Antibody Fv recognition of cell division protein BolA

The target is cell division protein BolA from a Gammaproteobacteria bacterium.

Target sequence (residues cited without a prefix): MSPSDIEDLLTSELTGCKIKIEGGDGKFNLSIIGDVFEGLNAVKRQKMIYKILNAQIQSGAIHAVTMQLQTVAESGA

Starting Fv (heavy chain H:, light chain L:, each numbered sequentially): VH: EVQLVESGGGLVQPGGSLRLSCAASGFTLSSYHMHWVRQAPGKGLEWVARIIPLNGSTRYADSVKGRFTISADTSKNTAYLQMNSLRAEDTAVYYCARGDNRGIGSARILAYWGQGTLVTVSS VL: DIQMTQSPSSLSASVGDRVTITCRASQDITRLGRNRLAWYQQKPGKAPKLLIYWASTLQSGVPSRFSGSGSGTDFTLTISSLQPEDFATYYCQQTYSLPLTFGQGTKVEIK

The predicted pose of the binder on its target:
């Protein structure tokens, strides 16, 4: 599963987010900046992303994911 | 309020090039996904390309990959479709369409369309 | 690629009729409890107009005689009482994956 495959999955669900994905071989680093995260604590933000990736995690196509999940304001952008 | 206006269509010989523009108003281009969808005369709808202007990410239908390039100029609030190596089967009305931003899973719902611009590829 | 198959390709109906159009996806198009299906109306010389998204949610400004149902792979657009302005071609579209794909269209004509 490639970074491009993960981007397509995330962008199928998220609009207005700046997304950067690195990694491969089932291990990925995600940086997502978007106001979809406004009002959500870190645990709720992670749960949102895990729900989107759930099938790939369950199948083993994703073994490990690290995440940086920020609002636009939090990113300084 | 929300408007999309395509331009740049016309008659071109096979192997030629055209550049289509999609001028957007009533919204900020970088907040949405932008799509091109075409319709050959008397035929159905065919998705062509998508850009996420915020990320610069592009995707293409196999039928146009390598020949067409989608782009966006956020300072002009305009998306473009550069069409090279045109073929007779590319003859169609080309629509630009905006993806939605009304919650999770809405990005590929095409709520707003332009009026279309006709591209005719004929020898 | 997800193939979308509409039935029928065309139909003739009278004002006041109940009209049903079906759409089948070549795979399940559900994600996060939402059916990733939209319906569009297109009149000659005009761009498509969104009617329904997420299979059953009515777009703002669309008359309530339009409804959508179904799940997984099988979906239905229903017009409960056909009006003169409803004679058009209708398309389903999956919003699940790229490439976005449309059904071949169903032309609704006056009998």
């Amino acid at each position: 599963m490639s970074p491009s495959d993960i981007e397509d999955l995330l962008t199928s669900e998220l609009t207005g987010c700046k997304i950067k994905i690195e990694g491969g071989d089932g291990k990925f680093n995600l940086s997502i900046i978007g106001d979809v995260f406004e009002g959500l604590n870190a645990v709720k933000r992670q749960k949102m992303i895990y729900k989107i990736l759930n099938a790939q995690i369950q199948s083993g196509a994703i073994h490990a994911v690290t995440m940086q999940l920020q609002t636009v304001a939090e990113s300084g952008a | 309020e929300v408007q999309l206006v395509e331009s740049g269509g016309g008659l071109v010989q096979p192997g030629g090039s055209l550049r289509l523009s999609c001028a957007a108003s009533g919204f900020t281009l970088s907040s949405y996904h932008m799509h091109w969808v075409r319709q050959a005369p008397g035929k159905g709808l065919e998705w062509v390309a998508r850009i996420i202007p915020l990320n610069g990410s592009t995707r293409y239908a196999d039928s146009v990959k390598g020949r067409f390039t989608i782009s966006a100029d956020t300072s002009k609030n305009t998306a473009y479709l550069q069409m090279n190596s045109l073929r007779a089967e590319d003859t169609a009305v080309y629509y630009c369409a905006r993806g939605d931003n009304r919650g999770i899973g809405s990005a590929r719902i095409l709520a707003y369309w332009g009026q279309g611009t006709l591209v005719t590829v004929s020898s | 690629d997800i193939q979308m198959t509409q039935s029928p390709s065309s139909l003739s109906a009278s004002v006041g009729d109940r009209v049903t159009i079906t759409c089948r996806a070549s795979q399940d198009i559900t994600r996060l409890g939402r059916n990733r299906l939209a319906w569009y109306q297109q009149k000659p010389g005009k761009a498509p107009k969104l009617l329904i998204y997420w299979a059953s949610t009515l777009q703002s400004g669309v008359p309530s005689r339009f409804s959508g149902s179904g799940s997984g792979t099988d979906f239905t657009l229903t017009i409960s009482s056909l009006q003169p302005e409803d004679f058009a071609t209708y398309y389903c579209q999956q919003t699940y994956s790229l490439p976005l794909t449309f059904g071949q269209g169903t032309k609704v004509e006056i009998k």

All structures and binding changes here are computed predictions, not experimental observations.

Trial 1. The change is H:R59K in CDR-H2, where the arginine hydrogen-bonds to S4 and forms salt bridges with E7 and D8 on a target helix. It is predicted to diminish binding, and the starting design remains the running best. The variant has no reliable modelled pose. Lysine keeps the charge, so the likely loss is arginine's reach and broad guanidinium group, which can engage several partners at once.

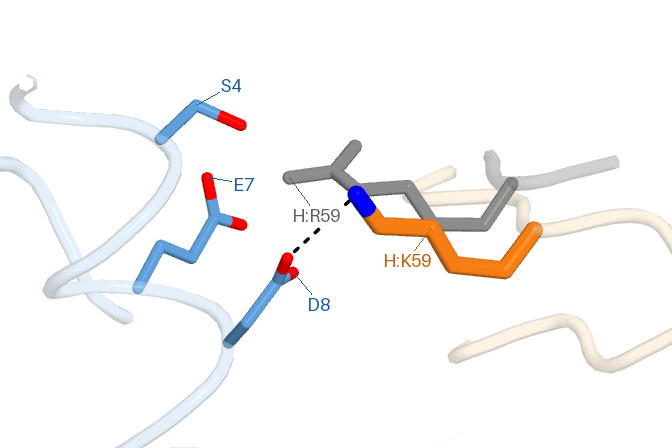
H:R59K beside target S4, E7 and D8, with the old side chain gray, the new one orange and target residues blue. These views use one predicted model apiece and draw its polar contacts as dashes; the text goes by what most predictions agree on, which may be fewer bonds.

Trial 2. H:G103Y/H:A107Q enlarges two small CDR-H3 residues. The glycine grazes E13, and the alanine lies lightly against T11, S12, L14 and T15. The pair is predicted to diminish binding sharply and is dropped. No dependable complex emerges. Either side chain may crowd the interface, or the loop may need glycine's flexibility.

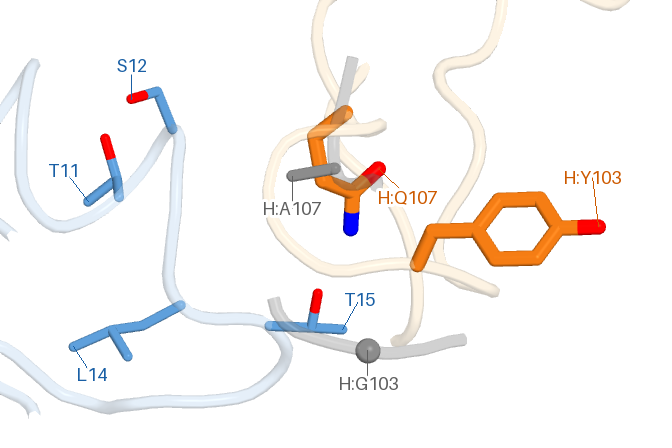
H:G103Y/H:A107Q with target T11, S12, L14 and T15.

Trial 3. H:I104F/H:R108N also alters CDR-H3. The isoleucine rests on E13 and M48, while the arginine lies against S12 and hydrogen-bonds to the D8 backbone. These changes are predicted to boost binding, and both enter the running best. H:F104 keeps the old contacts and adds L14 and I52, and H:N108 hydrogen-bonds to S12. Elsewhere, H:L54 leaves G16, and hydrogen bonds from H:N55 to C17 and from L:R31 to S12 disappear. The ring plausibly covers a hydrophobic patch more fully, though its contribution cannot be separated from the asparagine's.

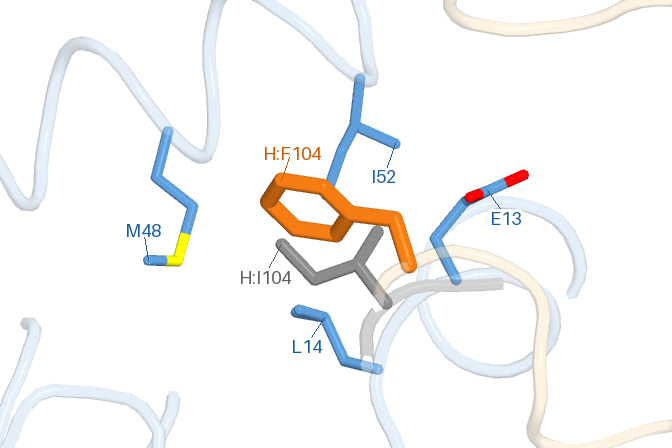
H:I104F with target E13, L14, M48 and I52.

Trial 4. H:N55Q/H:N101L replaces a CDR-H2 asparagine touching K18 and a CDR-H3 asparagine touching T15. Predicted binding is essentially unchanged, so neither change is kept. The longer glutamine reaches I19 and hydrogen-bonds to its backbone, while the leucine stays on T15. H:L54 trades K18 for G16, and H:F104 loses I52, so gains and losses may cancel.

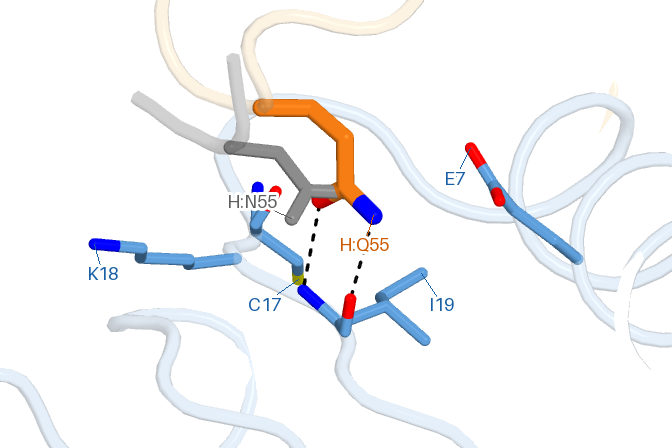
H:N55Q with target E7, C17, K18 and I19.

Trial 5. In H:A107N/L:R31A, the CDR-H3 alanine sits against T15, and the CDR-L1 arginine contacts L9 and forms a salt bridge with E13. Together the changes are predicted to diminish binding greatly, and the running best stands. The model cannot place this variant with confidence. Removing a charge partner of E13 could account for that, as could crowding near T15.

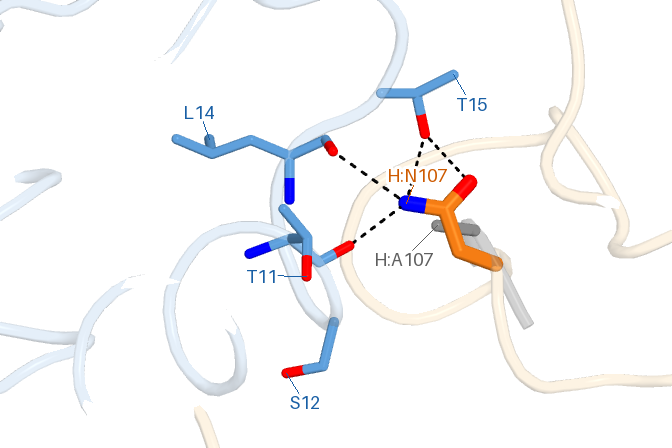
H:A107N with target T11, S12, L14 and T15.

Trial 6. H:A107L/L:L32R changes the same alanine beside T15, along with a CDR-L1 leucine resting on K51. The pair is discarded, as it is predicted to diminish binding severely. The pose is again uncertain. Arginine may be repelled by K51. Moreover, polar and nonpolar replacements of H:A107 have now both fared badly, which suggests limited room, although each came with another change.

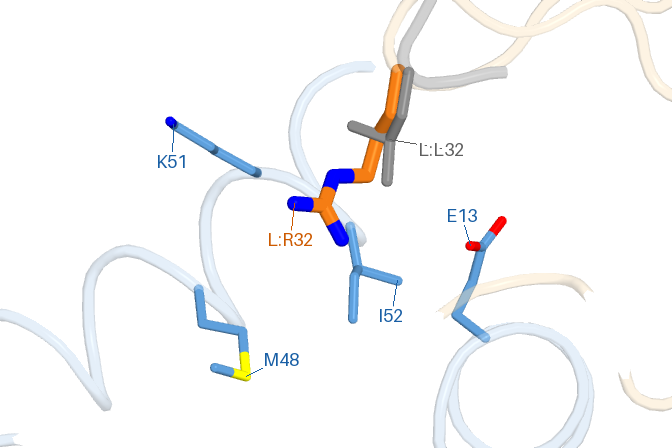
L:L32R with target E13, M48, K51 and I52.

Trial 7. H:H33G/L:S97Y removes a CDR-H1 histidine that contacts T11 and T15 and hydrogen-bonds to the backbone of L14 and G16. The CDR-L3 serine only brushes S12. The combination is predicted to diminish binding and is not retained. Glycine makes no lasting contact, and tyrosine gets no better hold on S12 than serine did. The likelier cause is loss of the imidazole, which offers both a flat surface and hydrogen bonds to the target loop.

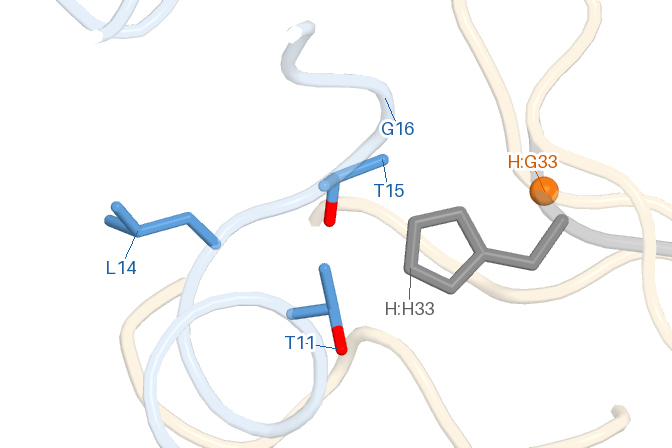
H:H33G with target T11, L14, T15 and G16.

Trial 8. H:Y32W/H:S57G changes a CDR-H1 tyrosine at the edge of T15 and a CDR-H2 serine hydrogen-bonded to E7. Binding is predicted to stay about level, and the running best is unaltered. Tryptophan remains at the margin of T15, while glycine gives up E7. The serine's hydrogen bond therefore seems dispensable, perhaps because water can replace it.

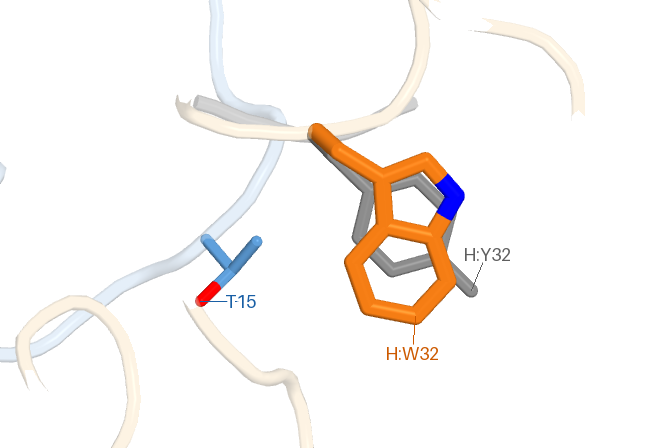
H:Y32W with target T15.

Trial 9. L:Y96F removes the hydroxyl from a CDR-L3 tyrosine that scarcely reaches S12. The predicted effect on binding is negligible, and the tyrosine stays. Phenylalanine makes the same faint contact, suggesting that the hydroxyl does little for recognition.

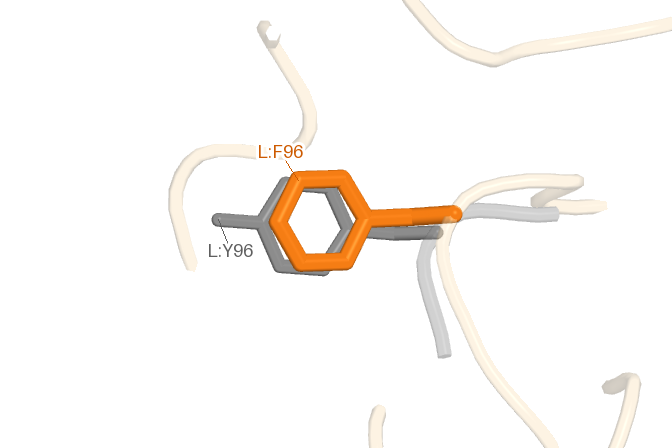
L:Y96F, with no target residue near enough to be drawn.

Trial 10. H:N55S/H:N108Y shortens the CDR-H2 residue touching K18 and replaces the CDR-H3 asparagine hydrogen-bonded to S12. This pair is predicted to boost binding and is carried forward. Serine still touches K18, tyrosine lies against S12, and L:R31 regains its hydrogen bond to S12. The ring may cover the helix surface while freeing the S12 hydroxyl for the light chain, but neither change is tested alone.

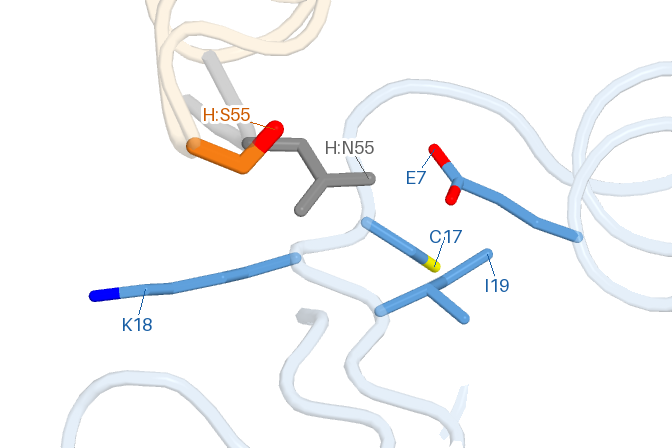
H:N55S with target E7, C17, K18 and I19.

Trial 11. H:I52W/L:Y96W puts tryptophan in place of a CDR-H2 isoleucine nestled against T11 and G16, and of the CDR-L3 tyrosine skimming S12. The changes are predicted to diminish binding markedly, and both are set aside. No convincing pose is found. An indole may be too large where isoleucine already meets the target, though the light-chain tryptophan could also disturb neighbouring loops.

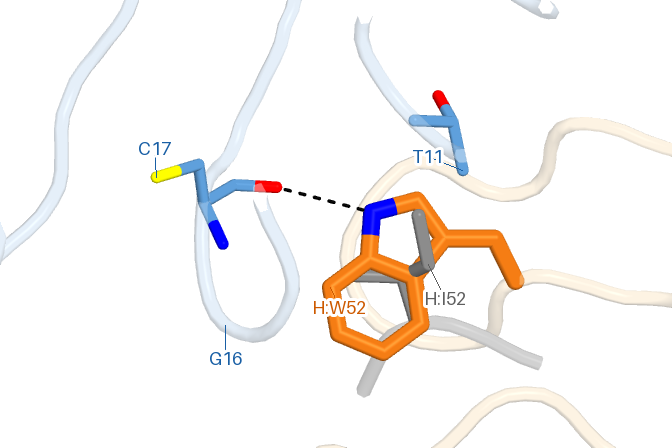
H:I52W with target T11, G16 and C17.

Trial 12. H:A111G removes a methyl group near the base of CDR-H3, from a residue with no sustained target contact. The change is predicted to boost binding and joins the running best. Glycine makes no lasting contact either, but H:L54 gains I33 and V72, and H:F104 gains K51, while H:R59 loses its salt bridge with E7. The effect appears indirect: added backbone freedom may let the Fv settle more closely onto nonpolar surface.

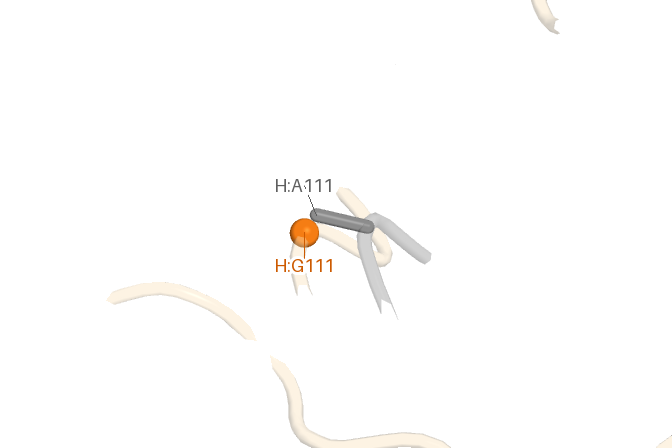
H:A111G, with no target residue near enough to be drawn.

Trial 13. H:Y32F/H:S57K changes the CDR-H1 tyrosine, now resting on T15, and the CDR-H2 serine, now only grazing E7. The pair is predicted to diminish binding substantially and is not adopted. Lysine forms a salt bridge with E7, but phenylalanine hardly reaches T15. H:H33 loses T15 and its hydrogen bond to G16, and H:I52 also loses G16. The new ion pair apparently cannot make up for a looser grip on the target loop.

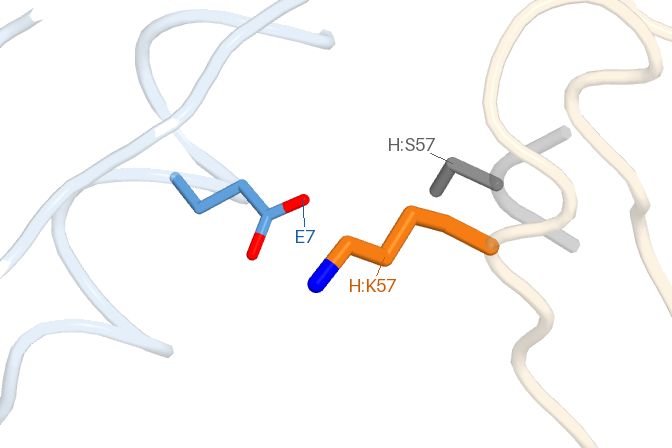
H:S57K with target E7.

Trial 14. H:Y32N/H:F104Y replaces the same tyrosine on T15 and adds a hydroxyl to the CDR-H3 ring that contacts L14, M48, K51 and I52. Predicted binding holds roughly steady, leaving the running best as it is. Asparagine only brushes T15 and G16, while H:Y104 keeps all those contacts but L14. Either ring seems to suit this patch. The apparent tolerance at heavy-chain position 32 also makes lysine the likelier cause in trial 13.

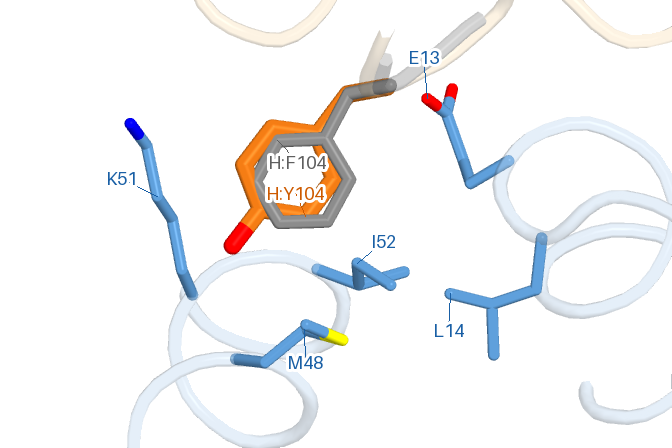
H:F104Y with target E13, L14, M48, K51 and I52.

Trial 15. H:L54D/L:L32R puts charges in place of two leucines. The one in CDR-H2 contacts C17, K18, I33 and V72, and the one in CDR-L1 contacts K51 and I52. These changes are predicted to diminish binding strongly and are left out. The pose shifts, leaving aspartate in faint contact with K18 and arginine on I52 alone. H:R50 gains a salt bridge with D8 and H:R59 a hydrogen bond to S4, but H:H33 loses T15 and G16, and H:I52 loses G16. Charged groups probably fit these largely nonpolar sites poorly, since covering them costs hydration.

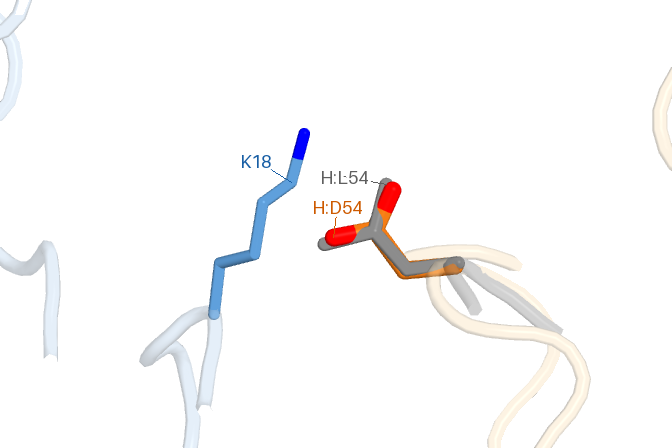
H:L54D with target K18, the old binder superimposed on the new pose.

The best design overall comes from trial 12 and differs from the start by H:N55S/H:I104F/H:R108Y/H:A111G. It is predicted to bind far better than the starting Fv, with moderate confidence in the modelled interface.

Final Fv: VH: EVQLVESGGGLVQPGGSLRLSCAASGFTLSSYHMHWVRQAPGKGLEWVARIIPLSGSTRYADSVKGRFTISADTSKNTAYLQMNSLRAEDTAVYYCARGDNRGFGSAYILGYWGQGTLVTVSS VL: DIQMTQSPSSLSASVGDRVTITCRASQDITRLGRNRLAWYQQKPGKAPKLLIYWASTLQSGVPSRFSGSGSGTDFTLTISSLQPEDFATYYCQQTYSLPLTFGQGTKVEIK

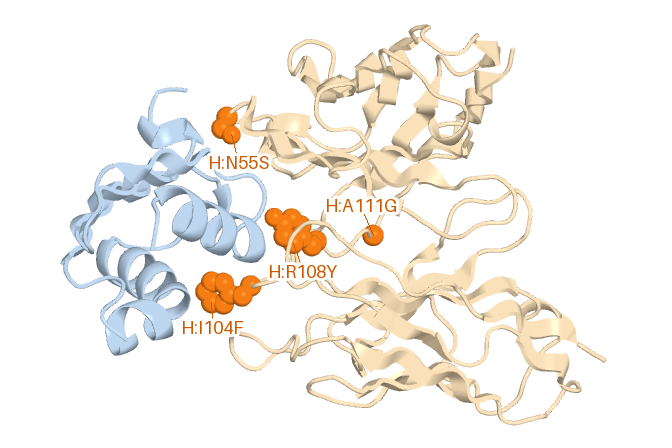
The final complex, with the target pale blue, the binder pale orange and side chains that differ from the start as orange spheres.

The predictions favor a binder that holds the target's helix and loop from D8 to G16, with nonpolar contacts on both sides. On one side they favor an aromatic ring at H:104 against L14, M48, K51 and I52, beside L:L32. On the other, H:L54 covers C17, K18, I33 and V72. Between them, H:H33 supplies backbone hydrogen bonds, H:I52 fits against T11 and G16, and H:Y108 lies on S12. Arginines serve the acidic residues, with H:R59 at D8 and both L:R31 and L:R36 at E13. Small residues are favored at H:107 and H:111, and the latter does better as glycine.

The predictions argue against lysine at H:59 or H:57, charges in place of the two contacting leucines, removal of H:H33 or L:R31, and extra bulk at H:52, H:103 or H:107. Apart from H:R59K, these cautions rest on paired changes. Across the trials, an added salt bridge does not offset lost contact with the T15–G16 loop.